# An antibody Fv against the helical face of a Leuconostoc bacteriocin immunity protein

The surface this Fv covers on the Leuconostoc bacteriocin immunity protein is mostly helical. Isoleucine, leucine and methionine side chains lie among charged ones, both acidic and basic. All structures here are computed, and every verdict on binding comes from a prediction of the interface, not a measurement.

Target sequence: MNSQKQQLWDNMSVLVTDNTLSEMEKEILGIANKALRGGLDEEMIAIDLKHELSFLSSNQPLSKNMGPFLTELSRLYLDYDRRDNMSI

Starting Fv: VH: QVQLVQSGAEVKKPGASVKVSCKASGYTFTFYYMNWVRQATGQGLEWMGWIDPDDGNTGYAQKFQGRVTMTRNTSISTAYMELSSLRSEDTAVYYCARLDFPVARLFFGYWGQGTTVTVSS VL: QSVLTQPPSVSAAPGQKVTISCSGSSSNIGRFAVSWYQQLPGTAPKLLIYDNNKRASGIPDRFSGSKSGTSATLGITGLQTGDEADYYCGTPGPNSPNSSVFGGGTKLTVL

Modelled complex:
């Protein structure tokens, strides 16, 4: 995992405790943080996070601090799309 | 080897409380949510709620709100489920189950052996 | 009433195949991955299938899973008398990824 990716996940571990996030946002990040600490491949975590956060954002705007995280997540894991990968 | 070992069978009267324990081994206890699921005789599985052992946060199924308390002791890798104001309908086998990953694909990979709780007058 | 609907029972002879359906909605099966559990008489549930179609460690390939839309299917081929059990589907949801829901269960009888 390169240093930009490591920084992304380090930022997520801080963001999980950010009380300005909605309860749903904290639950989604909390599960991802557990998966990362449990040794799951971060590429799989990124795919699932992009899917879940995209679903959440379609129902209501994400919290202010979630925007930069989702942007960086999408940039660093651009080629990972759950729907395309799962159909193959 | 992941192992979840639960406390022994309990017999309670209506109105009492029961506290079931689940001792985890073979993995880092605080890295996975612990869940509780019950099953009345001849019935299906009923999810009760989860605890994050790291910070003690919980989420309960609406049916059990106000009667269930899930706790843990990280120094002995043990999760607890306490159900109060017991009724005969609470007679069931209570299971702990570890929630496994990935994020959108959550599943219960490991289960305790079950604790039979009988509520009778 | 179970949010995920399964047939109460299915049966077939040894060596045959069966399928067990699990019908849900866009808020559960349509959104989240499906898992399947086997419960042999007098035992705790055991994971068979996760992530819709992946077998748990040690599960033979005669067990298979699939998902289409808001429905999922467990397939069992080469039935053995030891397959006689209750089978449950499960998903996260419907309210959040941390919540969970199970189907009502299907009793498989091997005659």
């Amino acid at each position: 995992m390169n240093s930009q990716k490591q920084q992304l996940w380090d930022n997520m571990s801080v963001l999980v405790t950010d009380n300005t996030l909605s309860e749903m946002e904290k639950e989604i990040l909390g599960i991802a943080n557990k998966a990362l600490r449990g040794g799951l491949d971060e590429e799989m975590i990124a795919i699932d996070l992009k899917h879940e956060l995209s679903f959440l954002s379609s129902n209501q705007p994400l919290s202010k601090n979630m925007g930069p995280f989702l942007t960086e997540l999408s940039r660093l894991y651009l080629d990972y799309d759950r729907r395309d990968n799962m159909s193959i | 080897q992941v192992q979840l070992v639960q406390s022994g069978a309990e017999v309670k009267k209506p109105g009492a409380s029961v506290k079931v324990s689940c001792k985890a081994s073979g993995y880092t206890f605080t890295f996975y949510y612990m869940n509780w699921v019950r099953q009345a005789t001849g019935q299906g599985l009923e999810w009760m709620g989860w605890i994050d052992p790291d910070d003690g946060n919980t989420g309960y199924a609406q049916k059990f709100q106000g009667r269930v308390t899930m706790t843990r002791n990280t120094s002995i890798s043990t999760a607890y489920m306490e159900l109060s104001s017991l009724r005969s309908e609470d007679t069931a086998v209570y299971y702990c189950a570890r929630l496994d990953f990935p994020v959108a694909r959550l599943f219960f990979g490991y289960w305790g052996q079950g604790t039979t709780v009988t509520v009778s007058s | 009433q179970s949010v995920l609907t399964q047939p109460p029972s299915v049966s077939a002879a040894p060596g045959q195949k069966v399928t067990i359906s699990c019908s849900g909605s866009s808020s559960n099966i349509g959104r989240f991955a499906v898992s399947w559990y086997q419960q042999l008489p007098g035992t705790a549930p055991k994971l068979l299938i996760y992530d819709n179609n992946k077998r748990a460690s040690g599960i033979p390939d005669r067990f298979s899973g699939s998902k289409s839309g808001t429905s999922a299917t467990l397939g069992i081929t080469g039935l053995q008398t030891g397959d006689e059990a209750d089978y449950y589907c499960g998903t996260p949801g419907p309210n959040s990824p941390n919540s969970s829901v199970f189907g009502g269960g299907t009793k498989l009888t091997v005659l």

Numbering runs sequentially along each chain, not by an antibody scheme. Binder residues carry VH or VL, and all others belong to the target. Each trial is compared with the parent, meaning the best design so far.

## The VH loops and VL CDR3

Trial 1 puts histidine in place of VH Phe31, threonine in place of VH Asp52 and isoleucine in place of VH Leu106. In the parent, these respectively lie against Arg37, form a salt bridge with Lys34 and touch Ile31. Predicted binding is far weaker, and the parent stays. The model cannot place the variant reliably, so its contacts are unknown. Losing the charge opposite Lys34 is a plausible cause, though no substitution is isolated.

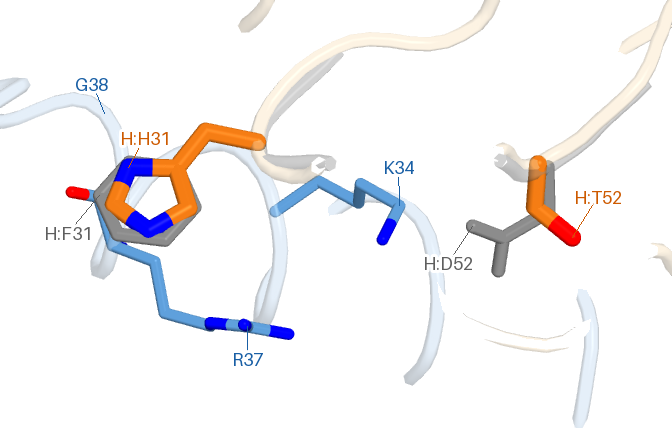
Histidine in place of VH Phe31 and threonine in place of VH Asp52, overlaid on the parent's pose near Lys34, Arg37 and Gly38, with old side chains gray, new ones orange and target residues blue. Here and below, any dashes link polar atoms that lie close in one sampled model; the text counts only contacts that most of the models share.

Trial 2 tries leucine in place of VL Asn98, which rests on Ile31. This variant is more likely to bind, by the model, and becomes the parent. Leucine keeps the Ile31 contact and also reaches Glu27. A nonpolar side chain probably suits the isoleucine better than an amide does.

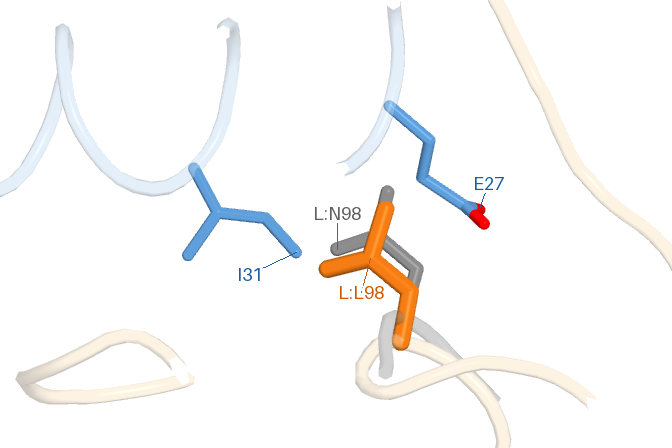
Leucine in place of VL Asn98, with Glu27 and Ile31.

## Around target Asp48 and Glu52

Trial 3 combines glutamate in place of VH Arg105, tyrosine in place of VH Phe107 and aspartate in place of VL Phe32. The arginine pairs with Asp48, VH Phe107 has no consistent contact, and VL Phe32 grazes Glu52. The set is predicted to impair binding severely and is dropped. The new glutamate only brushes Met44, the tyrosine finds no partner, and the aspartate sits near Glu52. Losing a salt bridge while bringing acids to an acidic patch is the likely problem, but the blame cannot be divided.

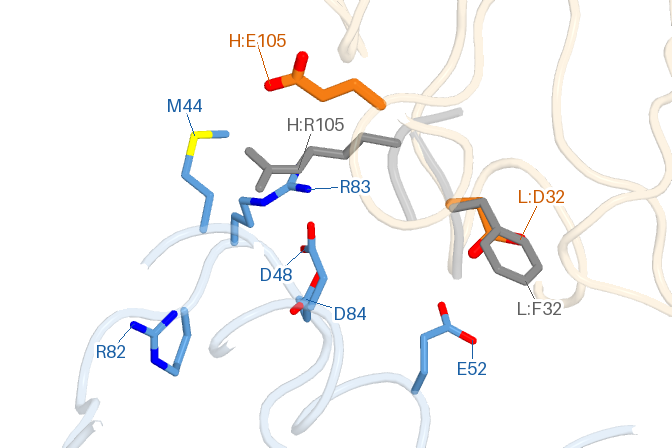
Glutamate in place of VH Arg105 and aspartate in place of VL Phe32, with Met44, Asp48, Glu52, Arg82, Arg83 and Asp84.

## Around target Lys34 and Arg37

Trial 4 puts tryptophan in place of VH Phe31, which lies against Arg37. Predicted binding is about the same, so the parent stays. The larger ring covers Arg37 and Gly38, apparently to little benefit. Elsewhere, VL Asp51 comes near the similarly charged Asp84.

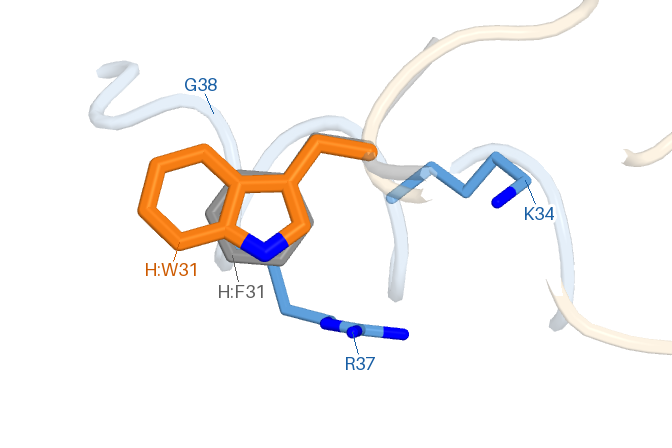
Tryptophan in place of VH Phe31, with Lys34, Arg37 and Gly38.

Trial 5 has glutamine in place of VH Tyr33, whose ring contacts Ile31 and Lys34. The variant is less likely to bind, by the model, and tyrosine is retained. Glutamine keeps Lys34 but loses Ile31, and the backbone hydrogen bond from VH Ala104 to Asp48 disappears. VH Phe31 picks up Gly38 and VL Pro97 picks up Met24, but the ring's cover over Ile31 seems to matter more.

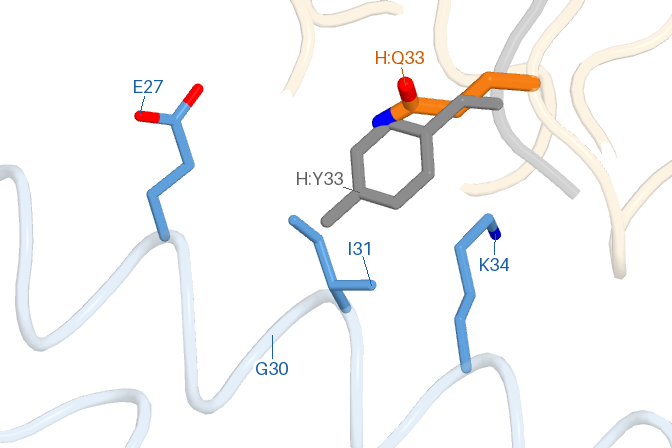
Glutamine in place of VH Tyr33, with Glu27, Gly30, Ile31 and Lys34.

Trial 6 tests glutamate in place of VH Asp54, a salt-bridge partner of Arg37. The prediction hardly moves, and aspartate stays. The longer acid bridges both Lys34 and Arg37, which may add little because VH Asp52 already pairs with the lysine.

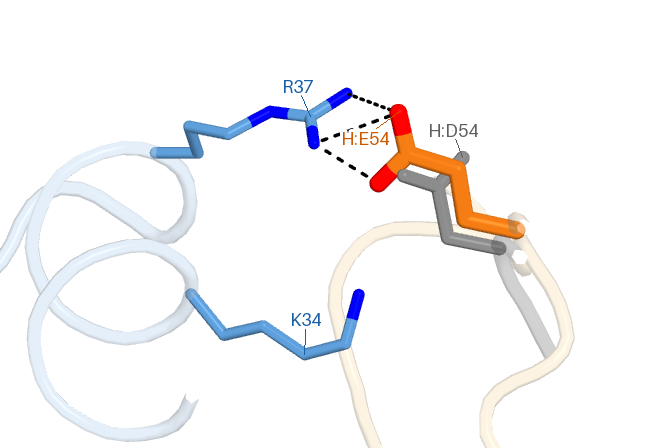
Glutamate in place of VH Asp54, with Lys34 and Arg37.

Trial 7 returns to the ring against Arg37, with aspartate in place of VH Phe31. Predicted binding is essentially unchanged, and the substitution is not kept. A salt bridge to Arg37 replaces the packing, which suggests that the two ways of engaging this arginine are worth about the same.

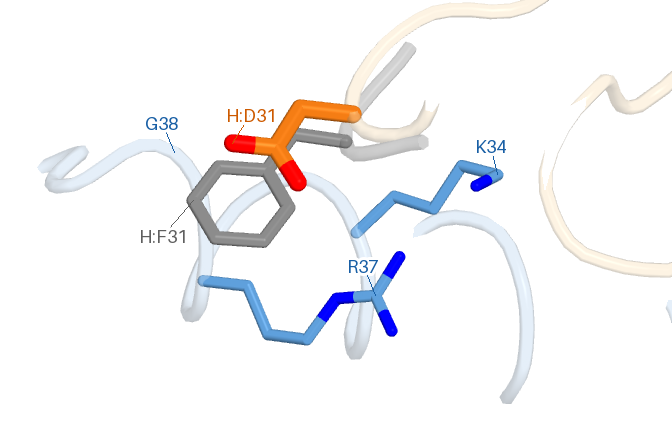
Aspartate in place of VH Phe31, with Lys34, Arg37 and Gly38.

## VL CDR3 and CDR2

Trial 8 puts arginine in place of VL Pro92, which has no stable contact with the target. The substitution is predicted to improve binding and is carried forward. Arginine forms a salt bridge with Glu52, while VL Pro97 gains contacts with Met24 and Glu27. Matching the acidic patch probably helps, and removing a proline may also let the loop settle differently.

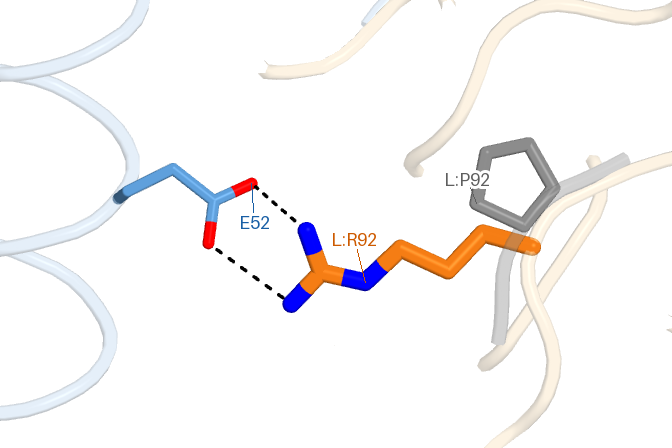
Arginine in place of VL Pro92, with target Glu52.

Trial 9 tries glutamate in place of VL Asn52, another residue without a regular partner. By the model, the variant is about as likely to bind, and the parent stands. The glutamate does not engage the target either, which presumably explains the indifference.

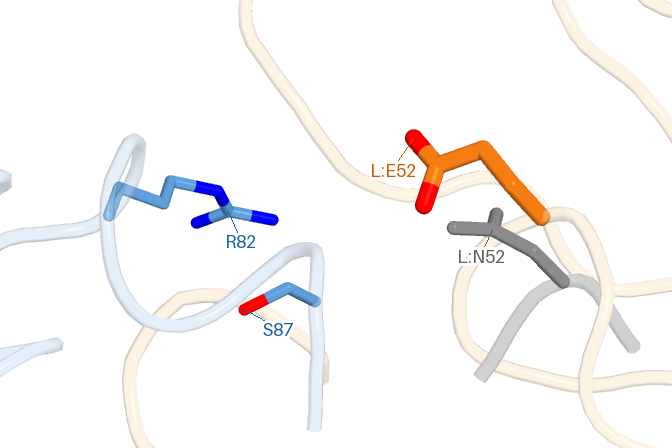
Glutamate in place of VL Asn52, with Arg82 and Ser87.

## VH CDR1 and CDR2, with VL CDR2

Trial 10 brings threonine in place of VH Phe31, serine in place of VH Asp52 and isoleucine in place of VH Asp54. The old ring touches Arg37, and the acids pair with Lys34 and Arg37 respectively. Predicted binding is much weaker, so none is kept. No dependable pose emerges. Removing both acids opposite the basic pair is a likely cause, though the individual effects are unresolved.

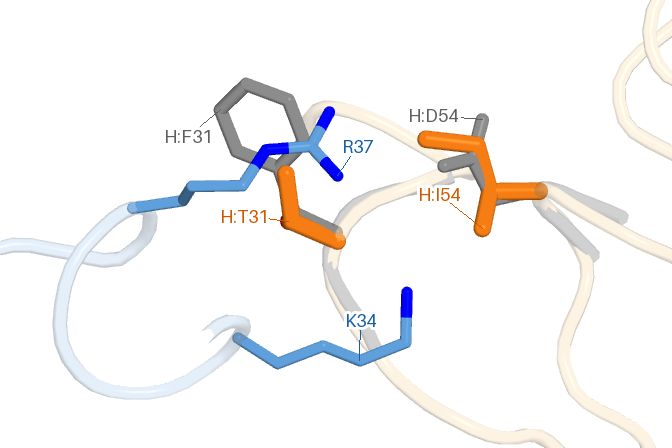
Threonine in place of VH Phe31 and isoleucine in place of VH Asp54, overlaid on the parent's pose beside Lys34 and Arg37.

Trial 11 brings aspartate in place of VH Phe31, arginine in place of VH Asn57 and leucine in place of VL Lys54. Of the old residues, only the phenylalanine holds a contact, with Arg37. Predicted binding is stronger, and all three enter the parent. The aspartate forms a salt bridge with Arg37 and the arginine another with Glu23, while the leucine has no lasting contact and VL Pro97 loses Ile31. Since the aspartate alone makes little difference in trial 7, the arginine may contribute, but it is never tested separately.

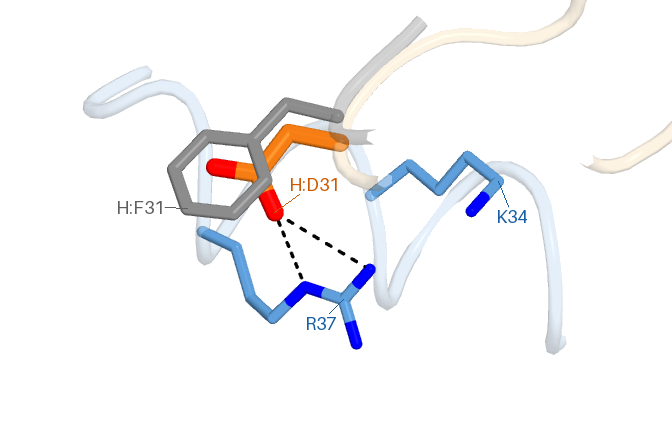
Aspartate in place of VH Phe31, with Lys34 and Arg37.

## VH CDR3 and the surrounding loops

Trial 12 puts phenylalanine in place of VH Ala104, which touches Asp48 and hydrogen-bonds to it through the backbone. The model rates this variant more likely to bind, making it the parent. The ring contacts Ile28, Ile31, Asp48, Leu49 and Glu52. The hydrogen bond goes, VH Pro102 loses Met44, and VH Val103 loses Ile31 and Ala32. Covering nonpolar surface beyond alanine's reach probably outweighs those losses.

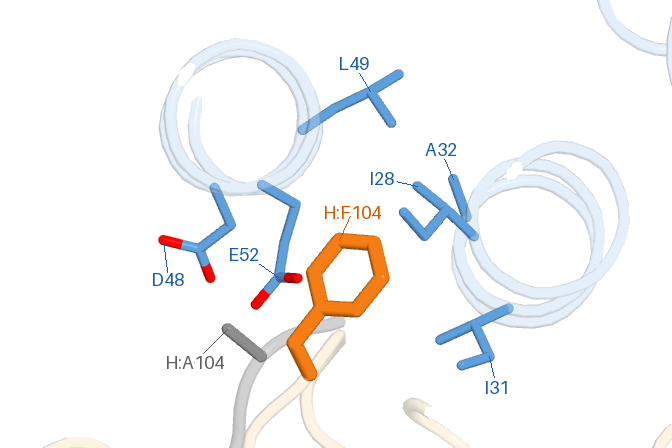
Phenylalanine in place of VH Ala104, with Ile28, Ile31, Ala32, Asp48, Leu49 and Glu52.

Trial 13 has asparagine in place of VL Ser96, which hydrogen-bonds to Glu27. Predicted binding holds level, and serine stays. Asparagine also bonds to Glu27, so either small polar residue seems adequate, although VH Phe101 loses a contact with Leu40.

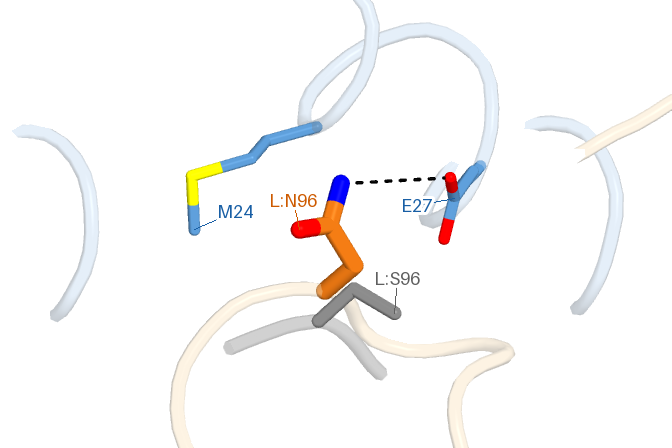
Asparagine in place of VL Ser96, with Met24 and Glu27.

Trial 14 tests lysine in place of VH Asp52, the salt-bridge partner of Lys34. This is predicted to impair binding greatly, and the parent is retained. The model finds no convincing placement for the variant. The reversal presumably turns attraction into repulsion, and it fits trials 1 and 10, where this acid is also removed.

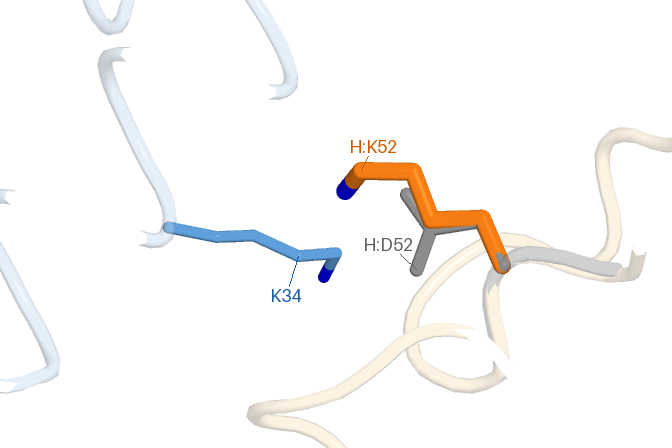
Lysine in place of VH Asp52, overlaid on the parent's pose beside Lys34.

Trial 15 puts isoleucine in place of VH Pro102, which by now only skims Leu40. Predicted binding is stronger, and the substitution joins the parent. Isoleucine settles against Met44, where its branched hydrocarbon probably offers the methionine more nonpolar surface than proline can.

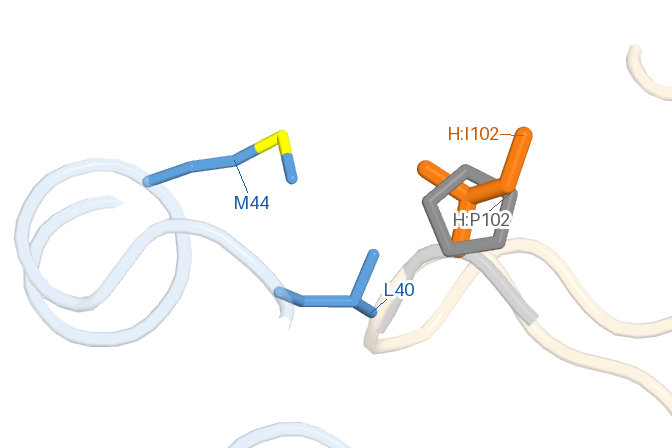
Isoleucine in place of VH Pro102, with Leu40 and Met44.

Trial 16 tries glutamine in place of VH Phe101, which lies over Lys34 and Ala35. The model sees no real change in binding, so phenylalanine remains. Glutamine keeps both contacts and hydrogen-bonds to the Ile31 backbone, while VH Tyr33 now touches Gly30 and bonds to its backbone. These polar contacts may compensate for the missing ring.

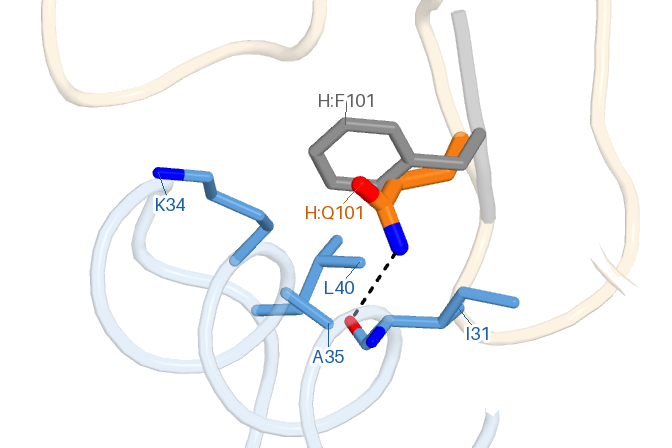
Glutamine in place of VH Phe101, with Ile31, Lys34, Ala35 and Leu40.

Trial 17 has isoleucine in place of VL Asn28, which makes no persistent target contact. Predicted binding is similar, and the parent stays. The isoleucine also lies away from the target, which may be why. VL Arg31 gains a salt bridge to Glu52 without evident benefit.

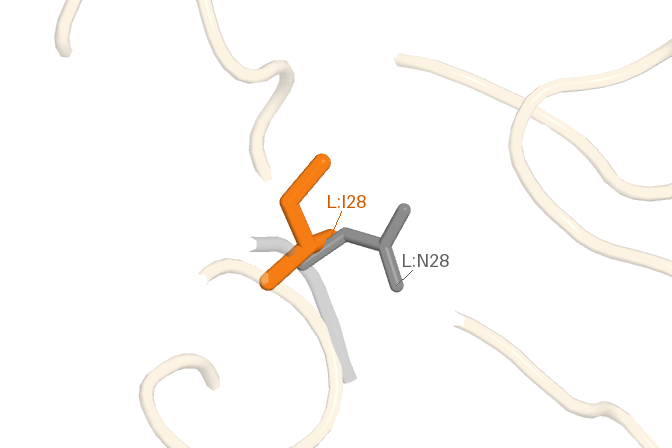
Isoleucine in place of VL Asn28, with no target residue close enough to draw.

## What this surface asks of a binder

The best design is the variant from trial 15, with predicted binding far stronger than that of the starting Fv and a confidently modelled interface. It carries VH Asp31, VH Arg57, VH Ile102, VH Phe104, VL Leu54, VL Arg92 and VL Leu98.

Final Fv: VH: QVQLVQSGAEVKKPGASVKVSCKASGYTFTDYYMNWVRQATGQGLEWMGWIDPDDGRTGYAQKFQGRVTMTRNTSISTAYMELSSLRSEDTAVYYCARLDFIVFRLFFGYWGQGTTVTVSS VL: QSVLTQPPSVSAAPGQKVTISCSGSSSNIGRFAVSWYQQLPGTAPKLLIYDNNLRASGIPDRFSGSKSGTSATLGITGLQTGDEADYYCGTRGPNSPLSSVFGGGTKLTVL

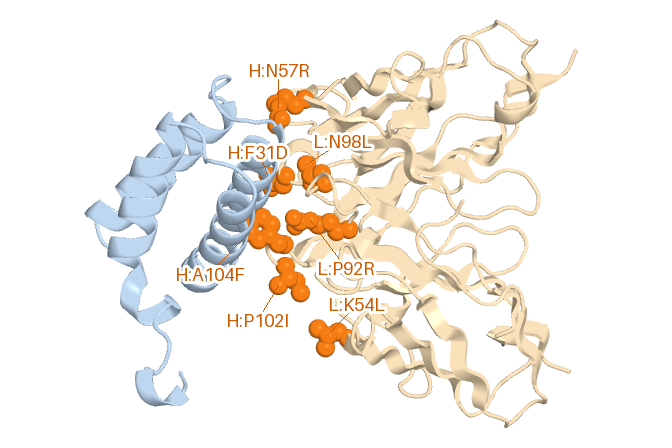
The whole final complex, with the target pale blue, the binder pale orange and side chains that differ from the start as orange spheres.

The predictions favor generous nonpolar cover around Ile28, Ile31 and Leu49, supplied by rings at VH 104 and VH 33 and leucine at VL 98. They also favor a branched aliphatic residue at VH 102 against Met44.

Around that core, they favor matched charges. The clearest need is an acid at VH 52 facing Lys34, supported by an acid at VH 54 for Arg37 and arginine at VL 92 for target Glu52. The case for VH Arg57 is less secure: it arrives with two other substitutions, and in the final model it sits near the positive Lys26 without its bridge to Glu23.

There is latitude at VH 31 (aromatic or aspartate), VH 101 (phenylalanine or glutamine) and VL 96 (a small hydrogen-bond donor). Single substitutions at VL 28 and VL 52, off the interface, change little. By these predictions, the things to avoid are removing or reversing the charge at VH 52, trading the VH Tyr33 ring for an amide, and crowding acids toward target Asp48 and Glu52.